The target is a family 13 glycoside hydrolase from Basidiomycota.

Target sequence: MNNLETKYGWLSAPQAYVSLKHEVDKVIVFERAGVLFIFNFHPTQSFSDYRVGVEESGEYSVVLSSDEKEFGGHERVDTSITHFTTPMEWNNRKNFLQVYIPNRTCLVLAKH

Starting minibinder: REDFEFTFDLSSEDSFDQALAFIEELLESVDPDDPRLKFTLRLLKMAVKELKRSSTGGDDAEFLVTLMEFLKEFVEDELQ

Co-folded model of the target and the binder:
Amino acid sequence: MNNLETKYGWLSAPQAYVSLKHEVDKVIVFERAGVLFIFNFHPTQSFSDYRVGVEESGEYSVVLSSDEKEFGGHERVDTSITHFTTPMEWNNRKNFLQVYIPNRTCLVLAKH
Amino acid sequence: REDFEFTFDLSSEDSFDQALAFIEELLESVDPDDPRLKFTLRLLKMAVKELKRSSTGGDDAEFLVTLMEFLKEFVEDELQ
């Protein structure tokens, strides 16, 4: 009877992991169960092709962004892009993505 | 409110609760007409709650201090 808990709670119940705390770039990355939270707190620096470590290989897309027009953003994030993992260790994770991270934004990426 | 004081008591058992309280204080202080900052704070609050739920290691308090310092600077820049 615990189908929801078994399906979502135990199959992907890894601990949340902070994969990046970069004091110069002001970038912080969390990961849990195929979901990435990326915060760029830098007031002026946007980062192109920024490597973000992920534990599970696969295809990821941005599902939420603070850069959307309804939040007063500048629509610099393309949610239609599919990001494919590269199987090379990064940030103590088995794979990495390369993501555009505009300054003063937060992004959520999810595995398909 | 532009110079929010954030003091983190590392001897406290509730470092996540201290971080969440600081985020909530910022949310109460933010101009209702700044939707980007409110969205960012709400998303960060959700992420910190998720970290709390996942269990803790010895490095969580240090990480939370760094995160809250970044957040404080970010908010101060947005208000200028």
């Amino acid at each position: 009877m615990n189908n929801l808990e078994t399906k979502y709670g135990w199959l992907s119940a890894p601990q949340a992991y902070v994969s990046l705390k970069h004091e110069v770039d002001k970038v912080i990355v969390f990961e849990r169960a195929g979901v990435l939270f990326i915060f760029n707190f830098h007031p002026t620096q946007s980062f192109s092709d920024y490597r973000v470590g992920v534990e599970e290989s696969g295809e990821y897309s941005v599902v939420l962004s603070s850069d959307e027009k309804e939040f007063g953003g500048h629509e610099r994030v393309d949610t239609s892009i599919t990001h494919f993992t590269t199987p090379m260790e990064w940030n103590n994770r088995k794979n990495f993505l390369q993501v555009y991270i505009p300054n003063r934004t937060c992004l959520v990426l999810a595995k398909h | 409110r532009e110079d929010f004081e954030f003091t983190f008591d590392l001897s406290s058992e509730d470092s996540f609760d201290q971080a969440l309280a600081f985020i909530e204080e910022l949310l109460e202080s933010v101009d209702p007409d700044d939707p980007r900052l409110k969205f960012t704070l709400r998303l960060l609050k959700m992420a910190v709650k998720e970290l709390k739920r996942s269990s803790t290691g010895g490095d969580d308090a240090e990480f939370l201090v760094t995160l809250m310092e970044f957040l404080k600077e970010f908010v101060e820049d947005e208000l200028q």

All structures and binding effects here are computed predictions, not experimental observations.

## Variant 1: position 35

Let's talk about Pro35→Met. It is predicted to hurt binding. Both side chains, in the binder's second helix, rest against target Phe71, so the longer one finds no new partner. Meanwhile, binder Leu51 loses touch with target Ala16, although the contacts offer no clear cause. The starting design remains the incumbent, the best so far.

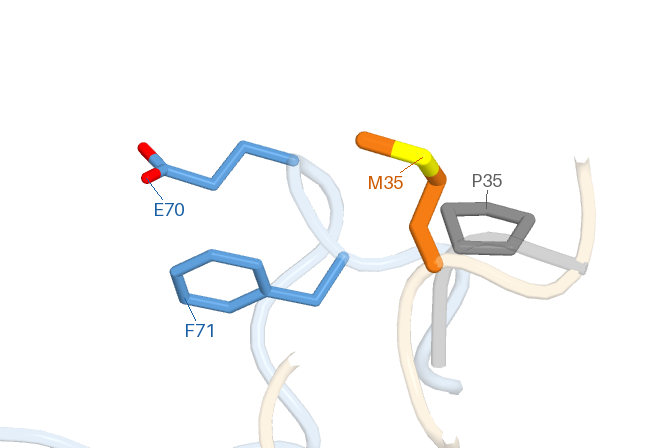
Binder Pro35→Met beside target Glu70 and Phe71, with the old side chain gray, the new one orange and target residues blue. Throughout, dashed lines are the polar contacts of just the one model drawn; a bond that most other predictions lack is treated as absent in the text.

## Variant 2: positions 35 and 70

If the binder undergoes Pro35→Lys and Phe70→Leu, its complex with the target is expected to form more readily. Lys35 keeps the contact with target Phe71. In the third helix, Leu70 still meets target Lys26, Ile28 and Phe41 but gives up Glu23, which now touches and hydrogen-bonds to binder Thr66.

The smaller leucine may make room for that polar pairing, but neither substitution is tested alone, so neither can take the credit. Both carry forward into the new incumbent.

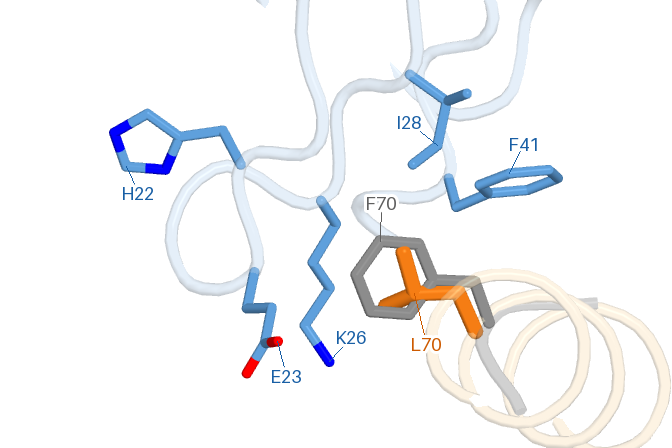
Binder Phe70→Leu with target His22, Glu23, Lys26, Ile28 and Phe41.

## Variant 3: position 44

Next is Leu44→Phe; relative to the incumbent, predicted binding deteriorates. The leucine, midway along the second helix, lies against target Phe39, whereas the ring contacts target Phe41 instead. The binder shifts, picking up contacts farther along this helix but losing those between its Arg36 and target Ser66, and its Phe39 and target Cys106. In this background, the extra bulk seems to unseat the helix, and Leu44 stays.

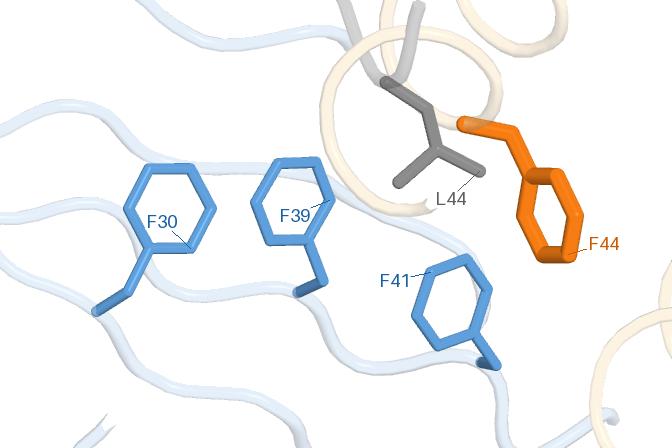
Binder Leu44→Phe with target Phe30, Phe39 and Phe41.

## Variant 4: position 67

If the binder takes on Leu67→Trp, its engagement with the target will likely be severely impaired. From the third helix, leucine reaches target Ile28 and Phe41; tryptophan keeps only Ile28. Hydrogen bonds from binder Ser54 to the target's Ala16 backbone and from binder Thr66 to target Glu23 also disappear. The indole is probably too large to fit without disturbing its neighbors, and the incumbent stands.

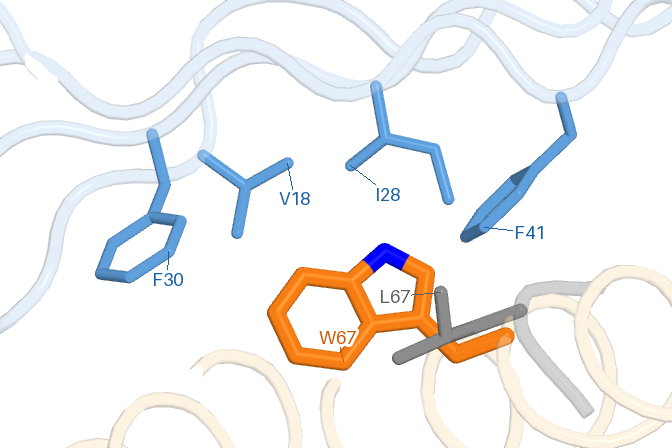
Binder Leu67→Trp with target Val18, Ile28, Phe30 and Phe41.

## Variant 5: positions 51 and 74

Binding-wise, the Leu51→Met, Phe74→Asn variant is predicted to be much worse. Leu51, late in the second helix, covers target Ala16, Val18 and Phe30, while methionine settles against nothing. Phe74, in the third helix, lies against target Phe41 and Arg104; asparagine offers only a hydrogen bond to the Phe41 backbone.

Nonpolar packing is lost at both sites, which plausibly explains the drop, but the blame cannot be divided. Neither substitution is kept.

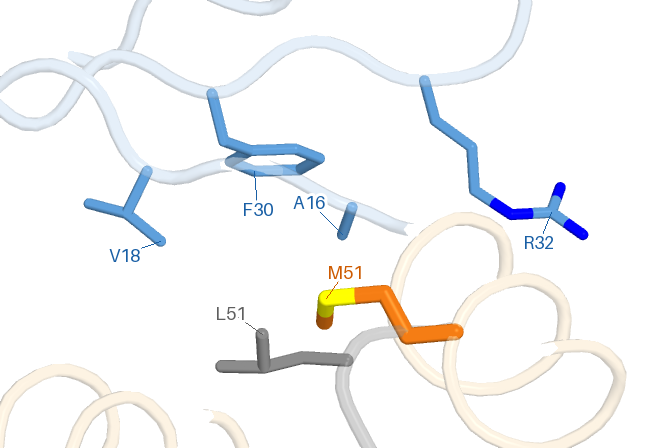
Binder Leu51→Met with target Ala16, Val18, Phe30 and Arg32.

## Variant 6: position 44

Seemingly, the Leu44→Val variant's predicted affinity is about the same as the incumbent's. Valine still reaches target Phe39, suggesting that a shorter hydrophobic side chain suffices. Binder Arg36 trades its backbone hydrogen bond with target Phe71 for a bond to the target's Arg104 backbone. With no clear gain, leucine stays.

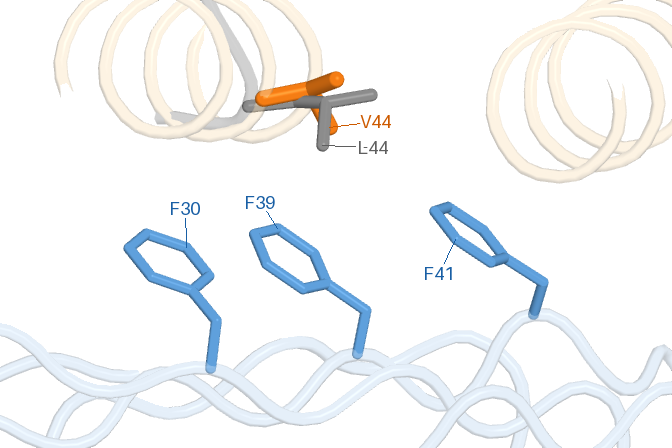
Binder Leu44→Val with target Phe30, Phe39 and Phe41.

## Variant 7: position 71

Consider Leu71→Val. It leaves modelled binding essentially unchanged. This third-helix leucine only grazes target Phe41, and valine sits more firmly against it. However, binder Leu67 loses that same ring, and binder Thr66 loses its hydrogen bond to target Glu23. The gains and losses may cancel, and the incumbent is retained.

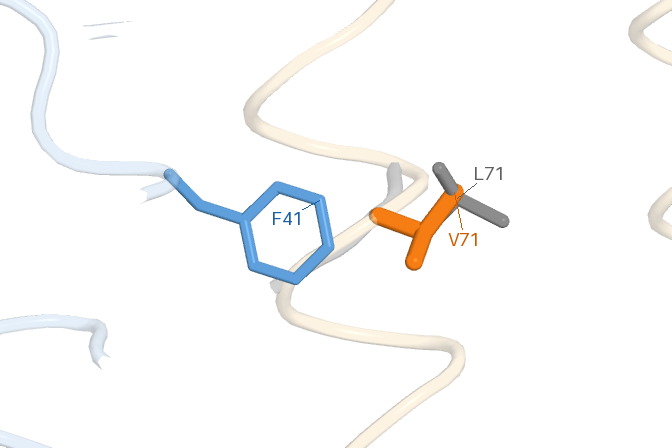
Binder Leu71→Val beside target Phe41.

## Variant 8: positions 43 and 45

With Leu43→Met and Lys45→Arg, the complex is expected to form less readily. In the second helix, Leu43 nestles among target Phe37, Phe39, Cys106 and Val108. Methionine misses Val108, and the binder shifts. Position 45 has no lasting target contact as either lysine or arginine.

Branched leucine may fit this hydrophobic patch better, but an indirect effect of the arginine cannot be excluded. Both substitutions are dropped.

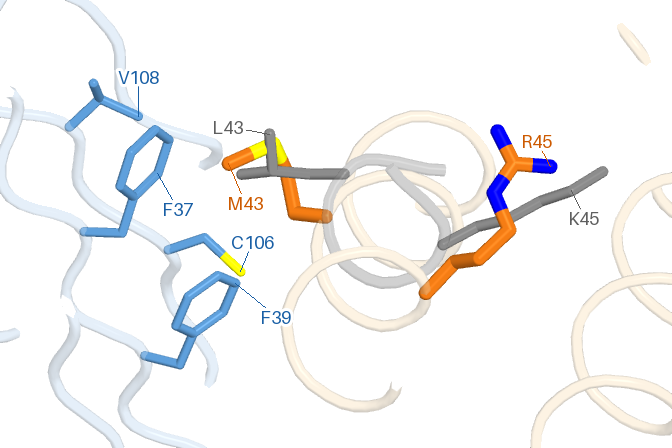
Binder Leu43→Met and Lys45→Arg, shown with target Phe37, Phe39, Cys106 and Val108.

## Variant 9: position 47

For Ala47→Asn, predicted binding improves on the incumbent. The second-helix alanine touches only target Phe30. Asparagine keeps that contact, extends to target Phe37 and hydrogen-bonds to target Arg32, though binder Leu51 lets go of Phe30.

A small amide seems well suited to this border between aromatic rings and a charged group, where it can both fill space and accept a hydrogen bond. Asn47 joins the incumbent.

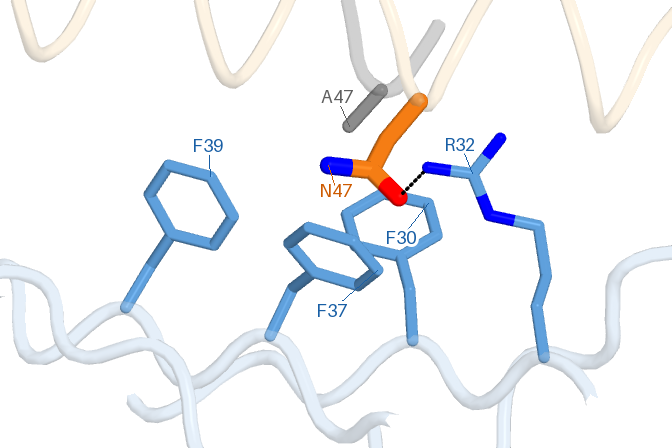
Binder Ala47→Asn with target Phe30, Arg32, Phe37 and Phe39.

## Variant 10: position 40

If the binder takes on Thr40→Met, its engagement with the target will likely be enhanced. Threonine, in the second helix, touches target Phe39 and Cys106. Methionine leaves Phe39 but spans target Phe41, Ser66, Arg104, Thr105 and Cys106. Binder Leu71 also settles onto target Phe41, while binder Leu43 releases target Cys106 and Val108.

The long, flexible side chain probably fills space that threonine cannot reach. Met40 is carried forward.

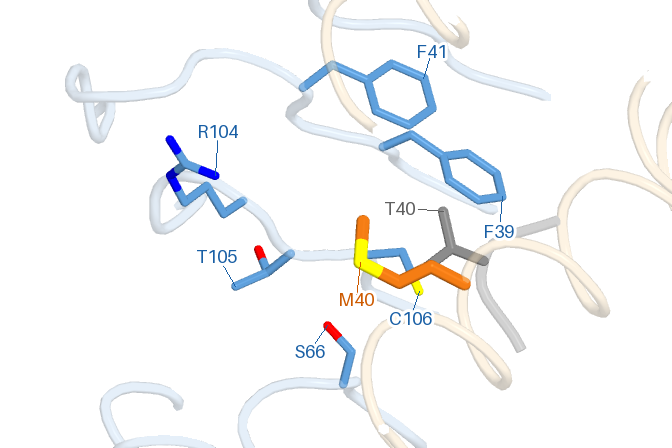
Binder Thr40→Met with target Phe39, Phe41, Ser66, Arg104, Thr105 and Cys106.

## Variant 11: position 66

In binding terms, the Thr66→Glu variant is computed to be impaired. The third-helix threonine touches target Lys21 and Glu23. Glutamate keeps only Lys21, without forming a salt bridge. The binder moves, separating its Met40 from target Ser66 and its Leu67 from target Ile28. Repulsion from target Glu23 is a plausible cause, and Thr66 stays.

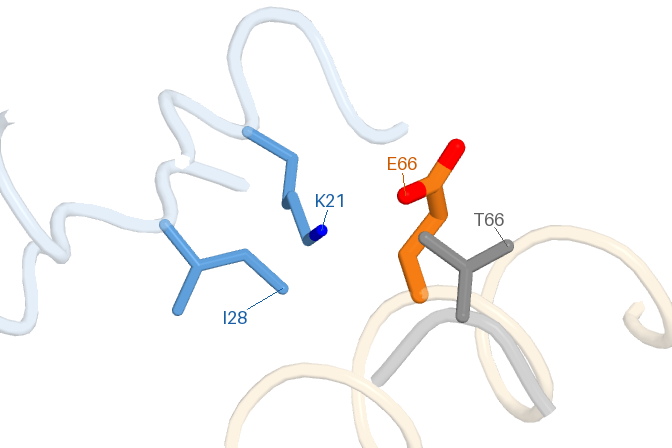
Binder Thr66→Glu near target Lys21 and Ile28, with the old binder laid onto the new pose.

## Variant 12: position 36

The Arg36→Gly variant's predicted affinity appears lower than the incumbent's. Early in the second helix, arginine lies against target Ser66 and Phe71 and hydrogen-bonds to the target's Arg104 backbone. Glycine preserves only the backbone-to-backbone bond with Phe71, and the binder repositions. Losing the side chain probably removes an anchor, and glycine may also loosen the helix. Arg36 is retained.

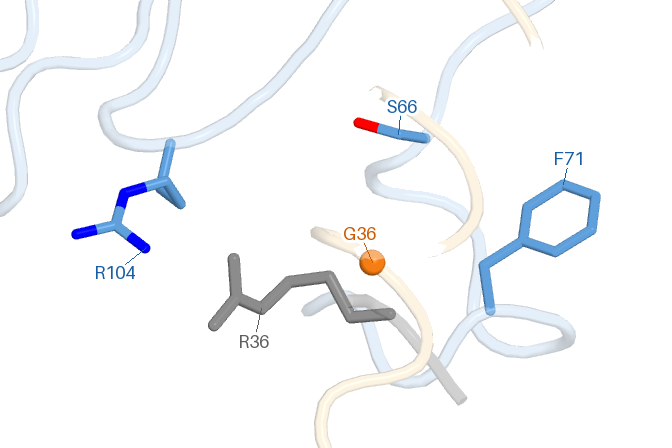
Binder Arg36→Gly with target Ser66, Phe71 and Arg104.

## Variant 13: positions 44 and 51

Let's look at Leu44→Phe with Leu51→Gln. Together they make little difference to predicted binding. Leu44 now touches target Phe30 and Phe39, and phenylalanine adds target Ile28 and Phe41. Gln51 exchanges leucine's packing against target Trp10, Ala16 and Val18 for a hydrogen bond to the Ala16 backbone.

A gain at one site could offset a loss at the other, or the current incumbent may simply accommodate the ring better than the earlier one did. Neither substitution is adopted.

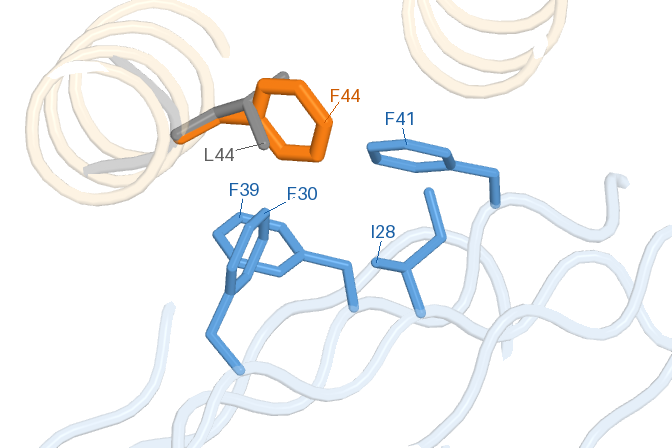
Binder Leu44→Phe with target Ile28, Phe30, Phe39 and Phe41.

## Variant 14: position 77

If the binder undergoes Asp77→Gln, the complex is expected to form about as readily. Near the end of the third helix, aspartate's salt bridge with target Arg104 gives way to a glutamine contact with target Pro43. The bridge seems dispensable, perhaps because binder Glu78 also pairs with that arginine. The incumbent keeps Asp77.

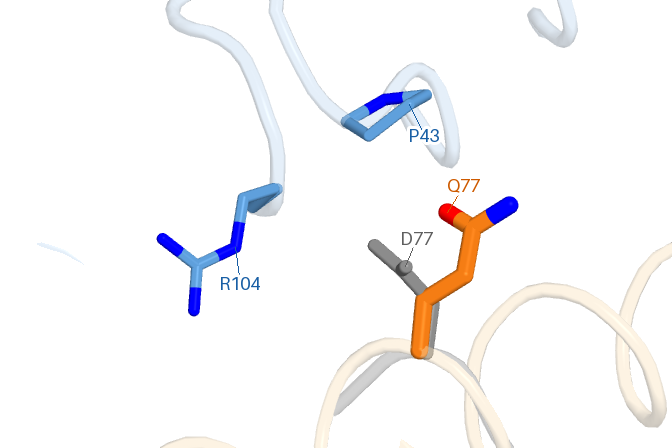
Binder Asp77→Gln with target Pro43 and Arg104.

## Variant 15: positions 44 and 54

For Leu44→Phe with Ser54→Val, modelled binding holds roughly steady. Phe44 again adds target Ile28 and Phe41 to leucine's contacts. At the end of the second helix, serine only brushes target Trp10, Gln15 and Ala16, whereas valine packs against Trp10 and Ala16.

However, binder Leu70 loses target Lys26 and Phe41, so extra bulk on one helix may cost the other its fit. The incumbent stands.

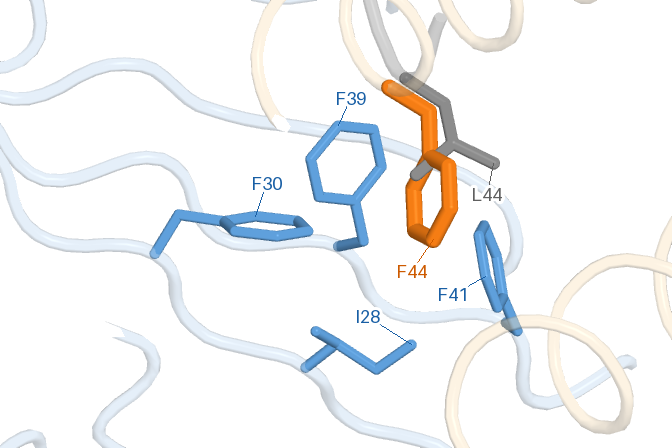
Binder Leu44→Phe, from the variant also carrying Ser54→Val, with target Ile28, Phe30, Phe39 and Phe41.

## Variant 16: position 74

Should the binder take on Phe74→Tyr, its engagement will likely be greatly impaired. Phenylalanine sits against target Phe41 and Arg104. Tyrosine keeps Phe41 but leaves Arg104 for target Glu23 and Lys26, hydrogen-bonding to the target backbone at His22 and Glu23. The binder shifts, and its Arg36 loses its packing on target Ser66 and Phe71.

Satisfying the hydroxyl may pull the binder out of register. As in the Asn74 variant, new hydrogen bonding accompanies a much poorer prediction, suggesting that this site prefers a nonpolar ring. Phe74 stays.

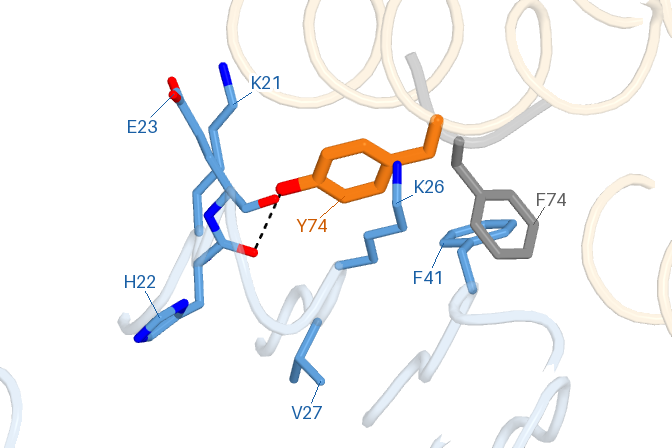
Binder Phe74→Tyr with target Lys21, His22, Glu23, Lys26, Val27 and Phe41, with the old binder laid onto the new pose.

## Variant 17: position 70

Binding-wise, the Leu70→Val variant is predicted to be weaker. Valine retains target Lys26 and Phe41 but falls short of target Ile28, which binder Leu67 also loses. The salt bridge between binder Glu50 and target Arg32 breaks, and binder Glu69 approaches the like-charged target Glu23. Valine is probably too short here, so leucine remains.

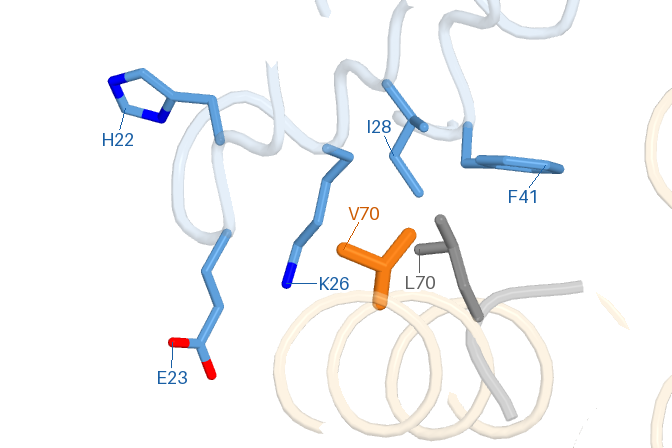
Binder Leu70→Val with target His22, Glu23, Lys26, Ile28 and Phe41.

## What this target wants

The best design is variant 10, combining Pro35→Lys, Thr40→Met, Ala47→Asn and Phe70→Leu. Its predicted binding is far better than the starting design's, and its interface is modelled with confidence.

Final sequence: REDFEFTFDLSSEDSFDQALAFIEELLESVDPDDKRLKFMLRLLKMNVKELKRSSTGGDDAEFLVTLMELLKEFVEDELQ

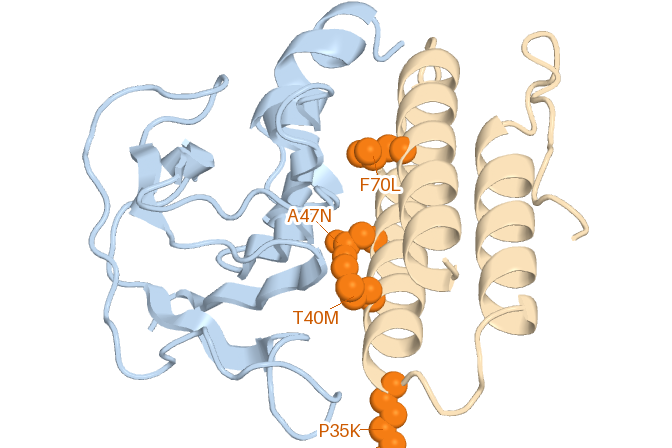
The final complex, with the target pale blue, the binder pale orange and side chains that differ from the start as orange spheres.

The predictions favor two helices covering the hydrophobic strand surface formed by target Ile28, Phe30, Phe37, Phe39 and Phe41. On the binder's second helix, they favor a long, flexible methionine at 40, leucine at 43 and a small amide at 47. Asn47's hydrogen bond does not persist in the final model, so its packing may matter as much. Binder position 44 accepts leucine or valine, with phenylalanine tolerated only in later, paired variants. On the third helix, the preference is for leucines at 67 and 70 and phenylalanine at 74.

Around that core, the models favor binder Arg36 against target Ser66 and Phe71, and a neutral binder Thr66 beside target Glu23. Binder Glu50, Glu73 and Glu78 pair with target Arg32, Lys26 and Arg104 respectively, though none is tested by substitution.

On the binder, the predictions argue most strongly against tryptophan at 67 and polar groups at 74, and also against methionine at 35, glycine at 36, glutamate at 66 and valine at 70. They favor side chains that fill available space while leaving both helices seated.